The target is pantetheine-phosphate adenylyltransferase from Holdemania massiliensis.

Target sequence: MKVVIPDAFDPLTWMHMDLIHRTVQIAEEVVLLVMENSALSDWFTIDQRIQIIRDNFPQCNTLQIQSGTGLIVDCVKAMNISVIIRPLTERNCLQSELKQASVNAVLEDQIETLFLPIRPEYAFIDSEAAKQVALFDGELSYFVPPSVLLPLKHKAESLKYLIRRETG

Starting nanobody binder, numbered sequentially along the chain: EVQLVESGGGLVQAGGSLRLSCVASGITKNSFFMAWYRQPPGNERDWVATIFYDLIFYADSVKGRFTVSRDNAKNTLYLQMNSLEPEDTATYYCWDGKNPIWGQGTLVTVSS

The predicted pose of the binder on its target:
């Protein structure tokens, strides 16, 4: 079975690590689809995000990494993949995820969405939480793998400086 | 009640070796997500190493000198520390990311 995990990965977190590790155990091919949301709001470039993922999954032949923009279903269809893997966490409630999956099915009726419930210990870990912890100089090692620590801390410092100048 | 118990700390000369143990009990048994941290005297707590399922990550400052291993039958996480330097002097803590829970720490002193 060939599946796709679409996400911004901006940045990669321990929640993503758990999702990817579990998905490669059940699928023959896994494509991580790195979605660009906005060049102005994204913290890391697509190339930075791809390299961070590669650093954490070296020698994993099951795992492919591609980037995309626009509608997820269009990107997934272009890859000839029919299965999207989505995490279920405290932050993306089941009702909202089912609505999005239904919209995707209306747009492309051959695309199915499978949900993996995230382990409770990661339910509150996501990229936005990691960004907030970085902005408040908190302990990042609880949220992100080591290759993300310095890049995330440095990005947060530059943003705090810019924010102070604009609001000051 | 204490769920993580570190041991194996002590005084050692530079260049020496120590093996730290962290025995897990109760809800910390069989955790797939554990780590070692250290707090040098008068400084912030620093990350040392993490074990996450079958993946092991090390801080650059200890890579090649420290090795993490685990014995699931004994519910014990190990930190083998070789080629110790005075900068390695710290209280070493075991951490379970599953719950999350900290151990009480074990002191390592490396003399020059």
């Amino acid at each position: 079975m060939k599946v796709v995990i679409p996400d911004a990965f901006d940045p990669l977190t321990w929640m993503h690590m758990d999702l990817i590790h579990r998905t490669v155990q059940i699928a023959e091919e896994v494509v991580l689809l790195v979605m660009e949301n906005s060049a102005l709001s994204d913290w890391f470039t697509i190339d930075q995000r791809i390299q961070i993922i590669r650093d954490n999954f070296p020698q994993c032949n099951t795992l492919q990494i591609q980037s995309g923009t626009g509608l997820i279903v269009d990107c997934v269809k272009a890859m000839n993949i029919s299965v999207i893997i989505r995490p279920l966490t405290e932050r993306n409630c089941l009702q909202s995820e089912l609505k999005q999956a239904s919209v995707n099915a209306v747009l492309e009726d051959q695309i199915e969405t499978l949900f993996l419930p995230i382990r409770p210990e990661y339910a509150f870990i996501d990229s936005e939480a990691a960004k907030q912890v970085a902005l408040f100089d908190g302990e990042l090692s609880y949220f992100v793998p080591p290759s993300v620590l310095l890049p995330l801390k440095h990005k947060a410092e530059s943003l705090k400086y810019l924010i102070r100048r604009e609001t000051g | 009640e204490v769920q993580l118990v570190e041991s194996g700390g002590g005084l050692v000369q530079a260049g020496g070796s120590l093996r730290l143990s962290c025995v897990a009990s109760g809800i910390t048994k069989n955790s797939f997500f554990m780590a070692w941290y250290r707090q040098p005297p008068g400084n912030e707590r620093d990350w040392v190493a993490t074990i996450f399922y079958d993946l092991i990550f090390y801080a650059d400052s200890v890579k090649g000198r420290f090795t993490v291993s685990r014995d699931n039958a004994k519910n014990t996480l190990y930190l083998q520390m070789n080629s110790l330097e005075p900068e390695d002097t710290a209280t070493y803590y075991c951490w379970d990311g599953k719950n999350p829970i900290w151990g009480q720490g074990t002191l390592v002193t490396v003399s020059s």

All structures and binding effects here are computed predictions, not experimental findings.

## Step 1: Position 33

Problem: In the binder's CDR1 loop, Phe33 rests against the target's Trp14 and Tyr122. Is mutating phenylalanine 33 to glycine predicted to help or hurt?

Solution: It hurts, and the starting design remains the template. The model cannot place this variant reliably. Glycine probably leaves a gap beside Trp14 and loosens the loop.

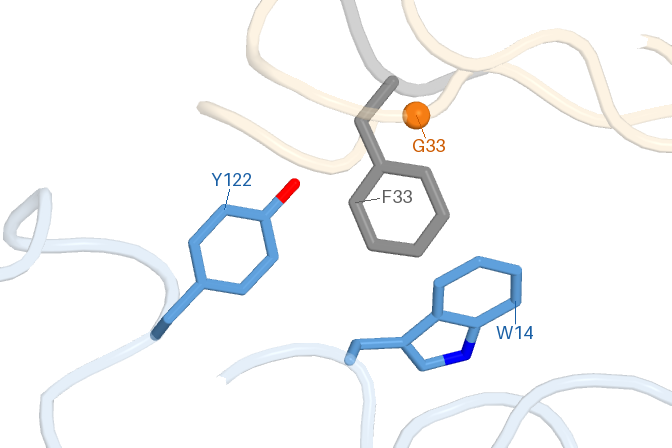
Phenylalanine 33 to glycine, overlaid on the earlier pose near target Trp14 and Tyr122, with the old side chain gray, the new orange and target residues blue. These views use one predicted model apiece and draw its polar contacts as dashes; some don't hold up in repeat predictions, and the text doesn't count them.

## Step 2: Position 55

Problem: Binder Leu55, in CDR2, only grazes target Met17 and Asn56. What does leucine 55 to tryptophan do to predicted binding?

Solution: It strengthens it greatly, and this becomes the template. Trp55 lies against target Met17, Ile20, His21 and Phe57, and the binder's own Phe57 now meets Met17. The broad ring plausibly covers a greasy patch that leucine hardly reaches.

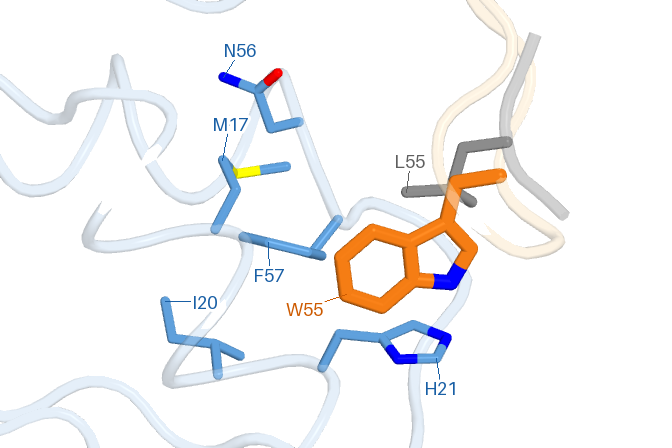
Leucine 55 to tryptophan, with target Met17, Ile20, His21, Asn56 and Phe57.

## Step 3: Positions 52 and 53

Problem: In CDR2, Phe52 contacts target Trp14, Met17 and Asp18, while Tyr53 hydrogen-bonds to target Asp18 and Arg119 and leans on His21. Is the binder improved by phenylalanine 52 to glycine with tyrosine 53 to phenylalanine?

Solution: It appears not; predicted binding worsens sharply, so the template stands. No dependable pose emerges. Losing the ring at 52, the hydroxyl at 53, or both could be responsible.

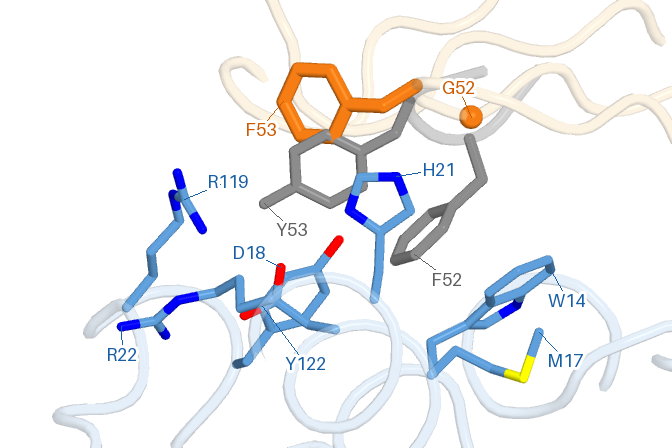
Phenylalanine 52 to glycine and tyrosine 53 to phenylalanine, overlaid on the earlier pose, with target Trp14, Met17, Asp18, His21, Arg119 and Tyr122.

## Step 4: Positions 54 and 57

Problem: Binder Asp54 hydrogen-bonds to target His21, and binder Phe57 touches target Trp14, Met17 and Pro146. What is the call on aspartate 54 to tyrosine with phenylalanine 57 to methionine: keep, cut or indifferent?

Solution: Cut; predicted binding is far worse, and the pose is uncertain. Tyrosine may be too bulky beside His21, or methionine may replace a flat ring poorly. The pair cannot tell us which.

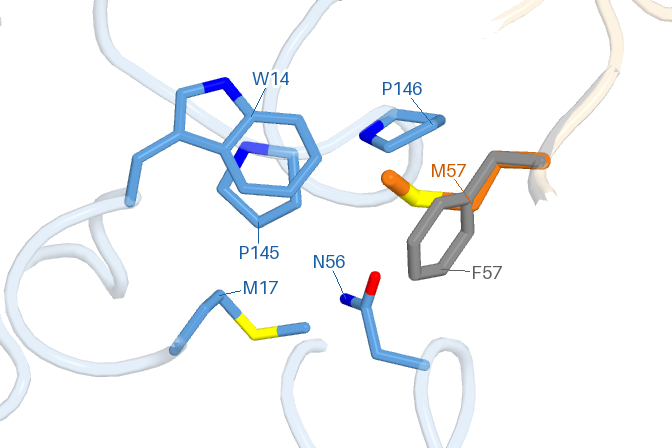
Phenylalanine 57 to methionine, overlaid on the earlier pose, with target Trp14, Met17, Asn56, Pro145 and Pro146.

## Step 5: Position 52

Problem: Binder Phe52 sits against target Trp14, Met17 and Asp18. Would the binder be expected to bind better or worse after phenylalanine 52 to glutamate?

Solution: Much worse, apparently, so phenylalanine stays. The model finds no convincing arrangement. A carboxylate probably suits neither the nonpolar Trp14 and Met17 nor the negative Asp18.

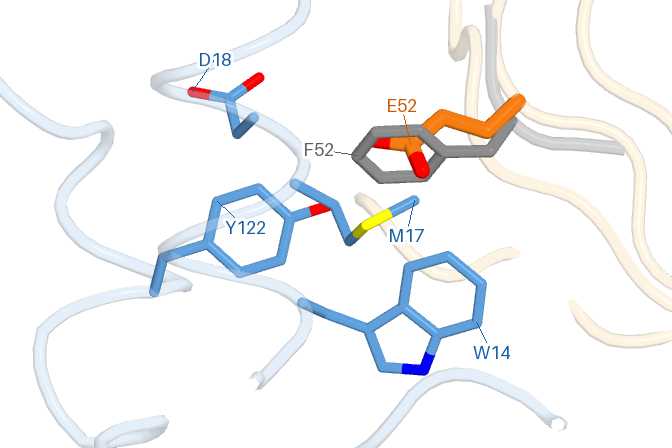
Phenylalanine 52 to glutamate, overlaid on the earlier pose, with target Trp14, Met17, Asp18 and Tyr122.

## Step 6: Position 32

Problem: In CDR1, Phe32 leans on target Arg119 and Tyr122. Does phenylalanine 32 to isoleucine help or hurt in the model?

Solution: Neither, and the template is unchanged. Ile32 merely brushes Tyr122, which suggests that the ring's packing contributes little.

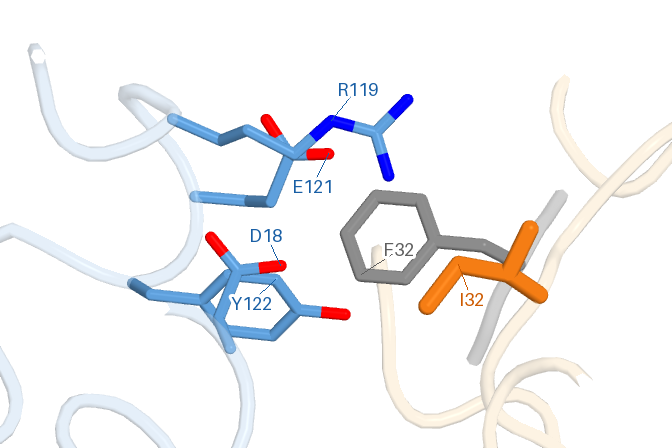
Phenylalanine 32 to isoleucine, with target Asp18, Arg119, Glu121 and Tyr122.

## Step 7: Position 53

Problem: Binder Tyr53 hydrogen-bonds to target Asp18 and Arg119 and rests on His21. What does tyrosine 53 to asparagine do to computed binding?

Solution: It weakens it severely, and tyrosine stays. The variant has no trustworthy pose. Asparagine can form hydrogen bonds, but is probably too short to reach the same partners, and it offers His21 no ring.

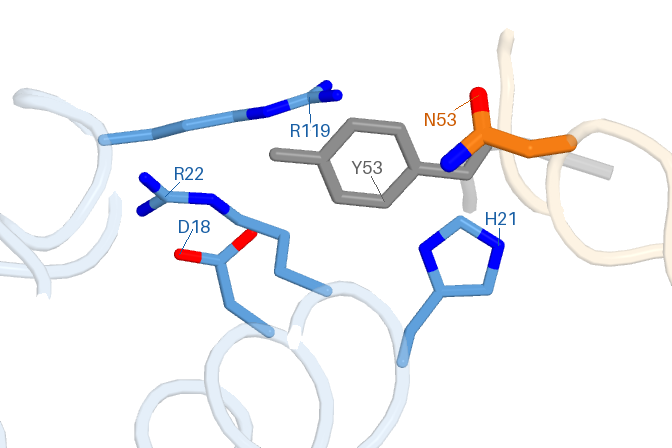
Tyrosine 53 to asparagine, with target Asp18, His21, Arg22 and Arg119.

## Step 8: Position 57

Problem: Binder Phe57 contacts target Trp14, Met17 and Pro146. Is the binder improved by phenylalanine 57 to isoleucine?

Solution: It appears not; predicted binding worsens, and the mutation is dropped. Ile57 only skims target Met17, Asp55 and Asn56. Binder Trp95 gains contact with target Ser141, but binder Tyr37 loses its hydrogen bond there. Being nonpolar seems insufficient without the ring's reach.

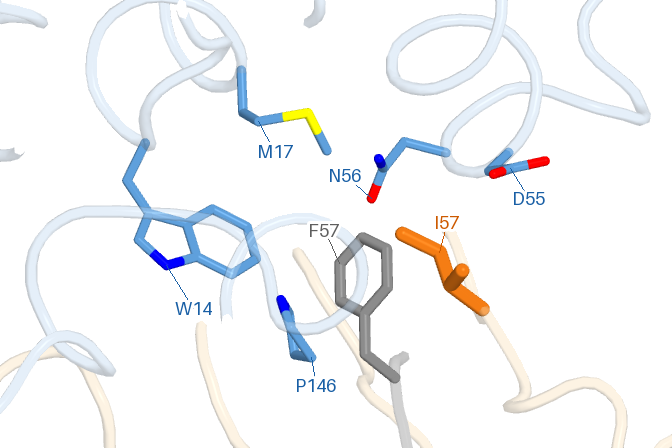
Phenylalanine 57 to isoleucine, with target Trp14, Met17, Asp55, Asn56 and Pro146.

## Step 9: Positions 30 and 32

Problem: Binder Asn30 makes no lasting target contact, while Phe32 touches target Arg119 and Tyr122. Keep, cut or indifferent on asparagine 30 to aspartate with phenylalanine 32 to threonine?

Solution: Keep; predicted binding improves, and both join the template. Asp30 also stays clear of the target, and Thr32 just grazes Tyr122. These contacts do not explain the gain, and neither mutation can be credited alone.

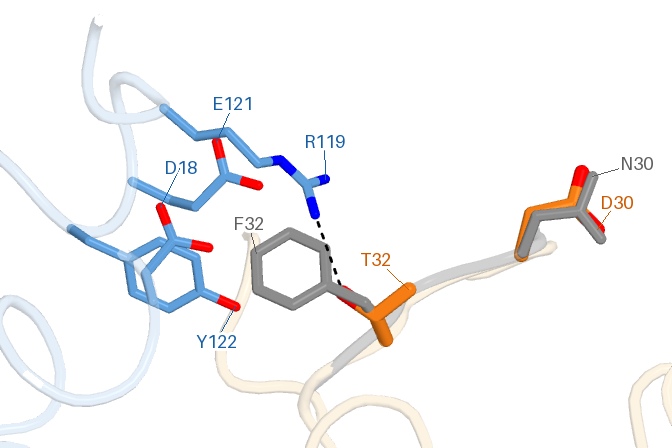
Asparagine 30 to aspartate and phenylalanine 32 to threonine, with target Asp18, Arg119, Glu121 and Tyr122.

## Step 10: Position 97

Problem: Gly97, in the binder's CDR3, has no stable contact with the target. Should binding be predicted better or worse after glycine 97 to glutamine?

Solution: Better, and this is the new template. Gln97 hydrogen-bonds to the backbone of target Glu121 and packs against Glu121 and Tyr122, while binder Lys98 loses contact with Glu121. A long polar side chain likely bridges space that glycine leaves empty.

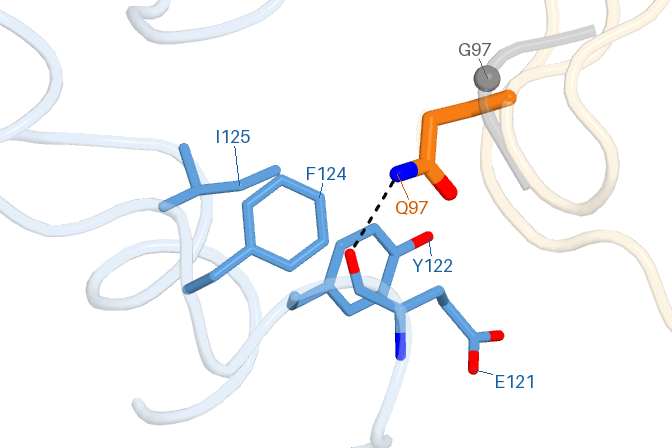
Glycine 97 to glutamine, with target Glu121, Tyr122, Phe124 and Ile125.

## Step 11: Position 33

Problem: Binder Phe33 still touches target Trp14 and Tyr122. Is phenylalanine 33 to leucine expected to help or hurt?

Solution: Neither, so the template holds. Leu33 keeps both partners, suggesting that a ring is unnecessary. Among other shifts, binder Trp55 reaches target Val24, while binder Tyr53 loses its hydrogen bond to Arg119.

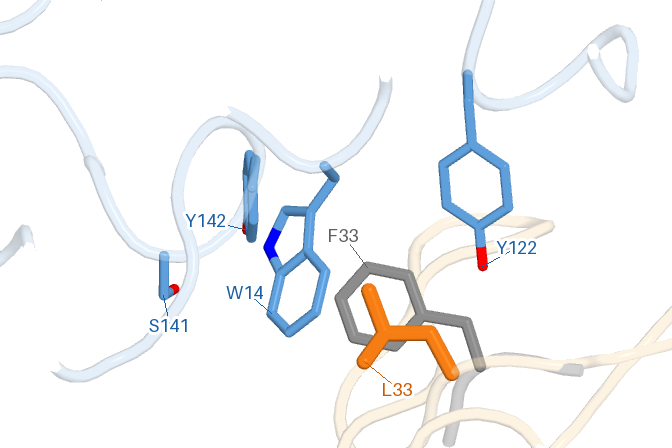
Phenylalanine 33 to leucine, with target Trp14, Tyr122, Ser141 and Tyr142.

## Step 12: Position 33

Problem: Starting again from binder Phe33 against target Trp14 and Tyr122, what does phenylalanine 33 to asparagine do to predicted binding?

Solution: It strengthens it, and Asn33 enters the template. Asn33 touches only Trp14. Binder Glu44 gains a salt bridge to target Lys153, Phe52 reaches target His21 and Trp55 reaches target Val24, though some contacts go, including the bond from binder Tyr37 to Ser141. A compact polar residue may let the binder settle differently without leaving the gap that glycine would.

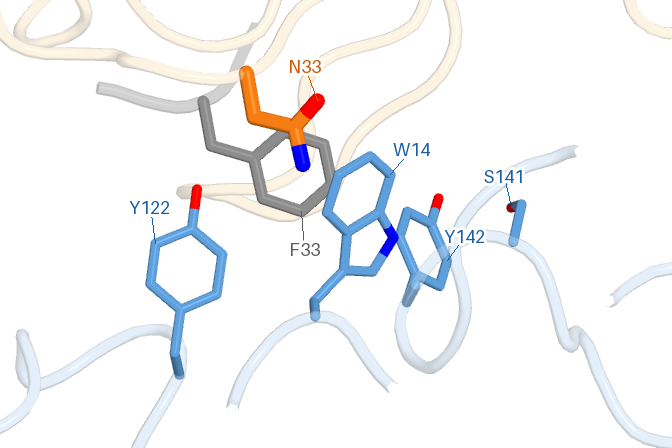
Phenylalanine 33 to asparagine, with target Trp14, Tyr122, Ser141 and Tyr142.

## Step 13: Position 33

Problem: Binder Asn33 now rests on target Trp14. Is the binder improved by asparagine 33 to tyrosine?

Solution: It appears not; predicted binding worsens, and asparagine stays. Tyr33 packs against target Trp14 and Tyr122 and hydrogen-bonds to Trp14 and the Ser141 backbone. Yet the salt bridge to target Lys153 and binder Phe52's contact with His21 disappear. The large ring may undo the previous step's settling, so richer local contacts need not mean a better interface.

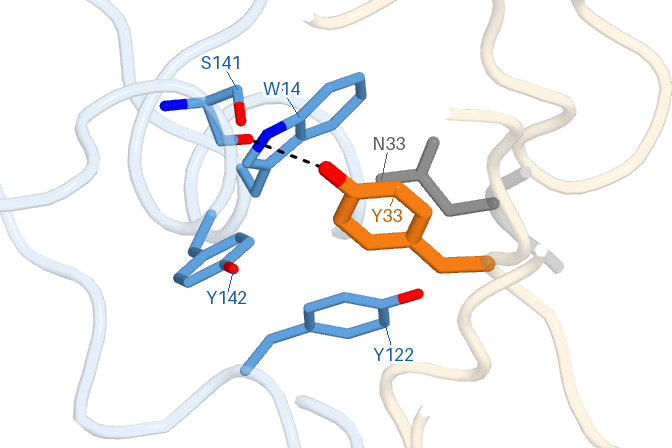
Asparagine 33 to tyrosine, with target Trp14, Tyr122, Ser141 and Tyr142.

## Step 14: Position 54

Problem: Binder Asp54 hydrogen-bonds to target His21. What is the call on aspartate 54 to asparagine: keep, cut or indifferent?

Solution: Indifferent; predicted binding is flat, and aspartate remains. The similarly shaped Asn54 preserves the hydrogen bond, so the charge seems dispensable.

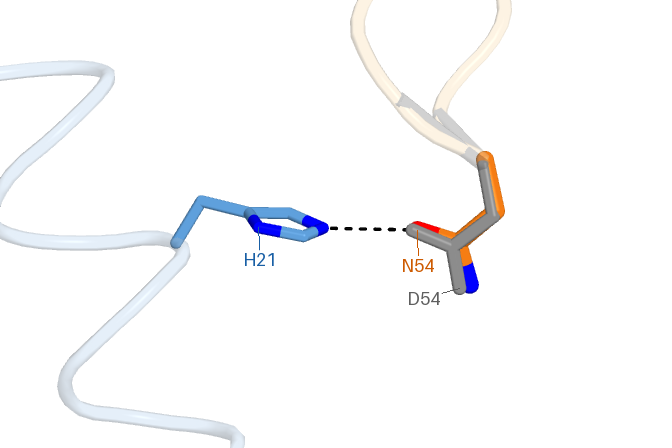
Aspartate 54 to asparagine, with target His21.

## Step 15: Position 32

Problem: In the current template, binder Thr32 touches target Arg119 and hydrogen-bonds to Tyr122. Would predicted binding be better or worse after threonine 32 to aspartate?

Solution: Neither; it should be similar, and threonine stays. Asp32 forms a salt bridge with Arg119 but sits near the target's negative Glu121. Attraction and repulsion may cancel. Salt bridges from binder Arg45 to target Glu139 and binder Lys98 to Glu121 also appear, without net benefit.

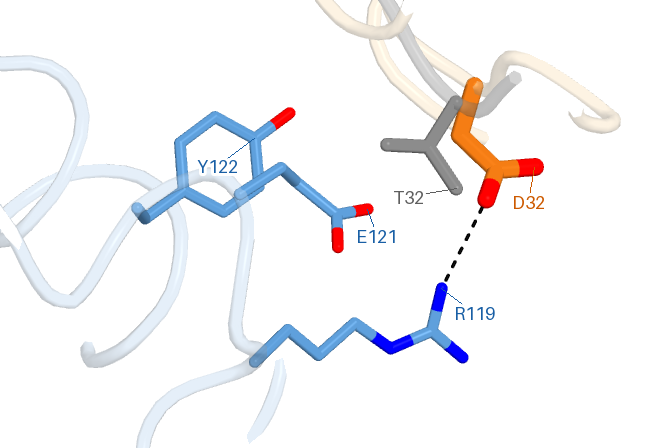
Threonine 32 to aspartate, with target Arg119, Glu121 and Tyr122.

## Step 16: Position 55

Problem: Binder Trp55 covers target Met17, Ile20, His21, Val24 and Phe57. Does tryptophan 55 to threonine help or hurt predicted binding?

Solution: Neither, and the template keeps tryptophan. Thr55 makes no persistent contact, while binder Gln97 and Trp102 gain packing against target Tyr142. The contacts do not readily explain this after the large gain in step 2. Perhaps the intervening mutations make the binder less dependent on this patch.

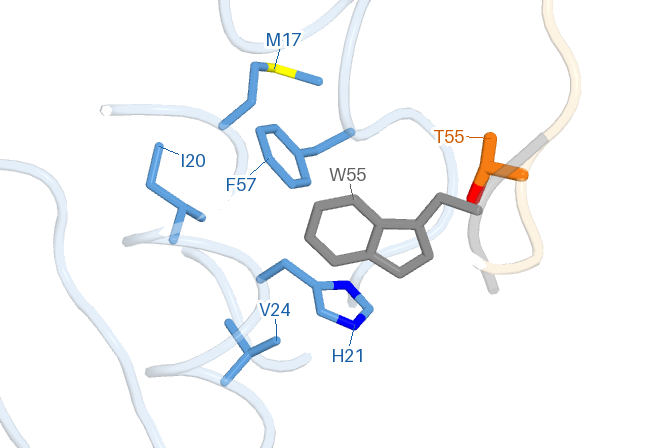
Tryptophan 55 to threonine, with target Met17, Ile20, His21, Val24 and Phe57.

## Step 17: Position 100

Problem: In CDR3, Pro100 lies against target Tyr142. What does proline 100 to valine do to modelled binding?

Solution: Nothing notable; it holds steady, and proline stays. Val100 meets the same ring, so either small nonpolar side chain seems adequate.

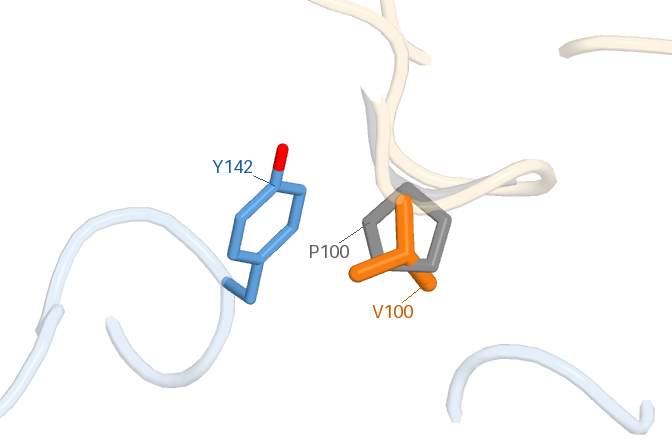
Proline 100 to valine, with target Tyr142.

## Step 18: Position 52

Problem: Binder Phe52 now contacts target Trp14, Met17, Asp18, His21 and Tyr122. Is the binder improved by phenylalanine 52 to glutamine?

Solution: It appears not; predicted binding is far worse, and the mutation is dropped. Gln52 retains only Trp14. Since neutral glutamine fares badly as glutamate does, the missing ring is probably the shared cause.

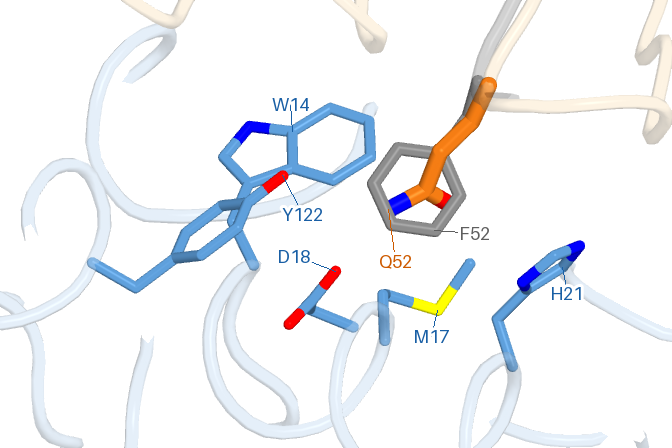
Phenylalanine 52 to glutamine, with target Trp14, Met17, Asp18, His21 and Tyr122.

## What the target wants

The best design is the template from step 12, with a confidently modelled interface and far better predicted binding than the start. It carries Asp30, Thr32, Asn33, Trp55 and Gln97.

Final sequence: EVQLVESGGGLVQAGGSLRLSCVASGITKDSTNMAWYRQPPGNERDWVATIFYDWIFYADSVKGRFTVSRDNAKNTLYLQMNSLEPEDTATYYCWDQKNPIWGQGTLVTVSS

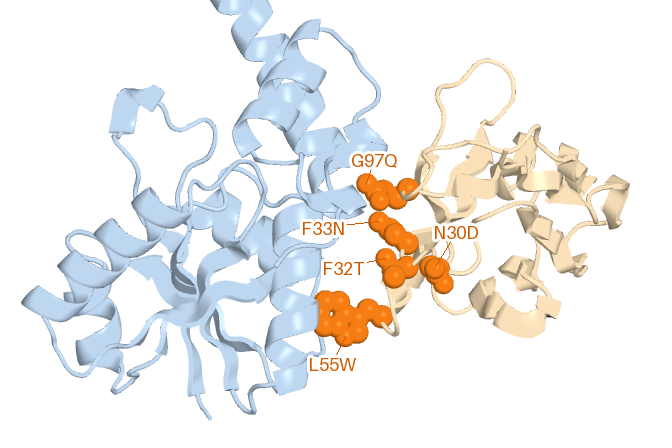
The whole final complex, with the target pale blue, the binder pale orange and side chains that differ from the start as orange spheres.

The predictions favor an aromatic CDR2 against the target's helical surface around Trp14, Met17, Asp18 and His21. Binder position 52 wants phenylalanine, 53 a tyrosine that can hydrogen-bond to Asp18, and 57 a ring beside Met17. Position 54 accepts aspartate or asparagine facing His21. Tryptophan at 55 brings a large predicted gain early, though threonine matches it in the later template.

Elsewhere, the predictions favor compact asparagine at binder position 33 and glutamine at 97, reaching the target's Glu121 backbone and Tyr122. Positions 32 and 100 are tolerant. Binder Trp95 and Trp102 contact target Tyr142, and Glu44 pairs with target Lys153, but these are never mutated, so their importance is untested.

The models argue against glutamate or glutamine at 52, asparagine at 53, isoleucine at 57, and glycine or tyrosine at 33.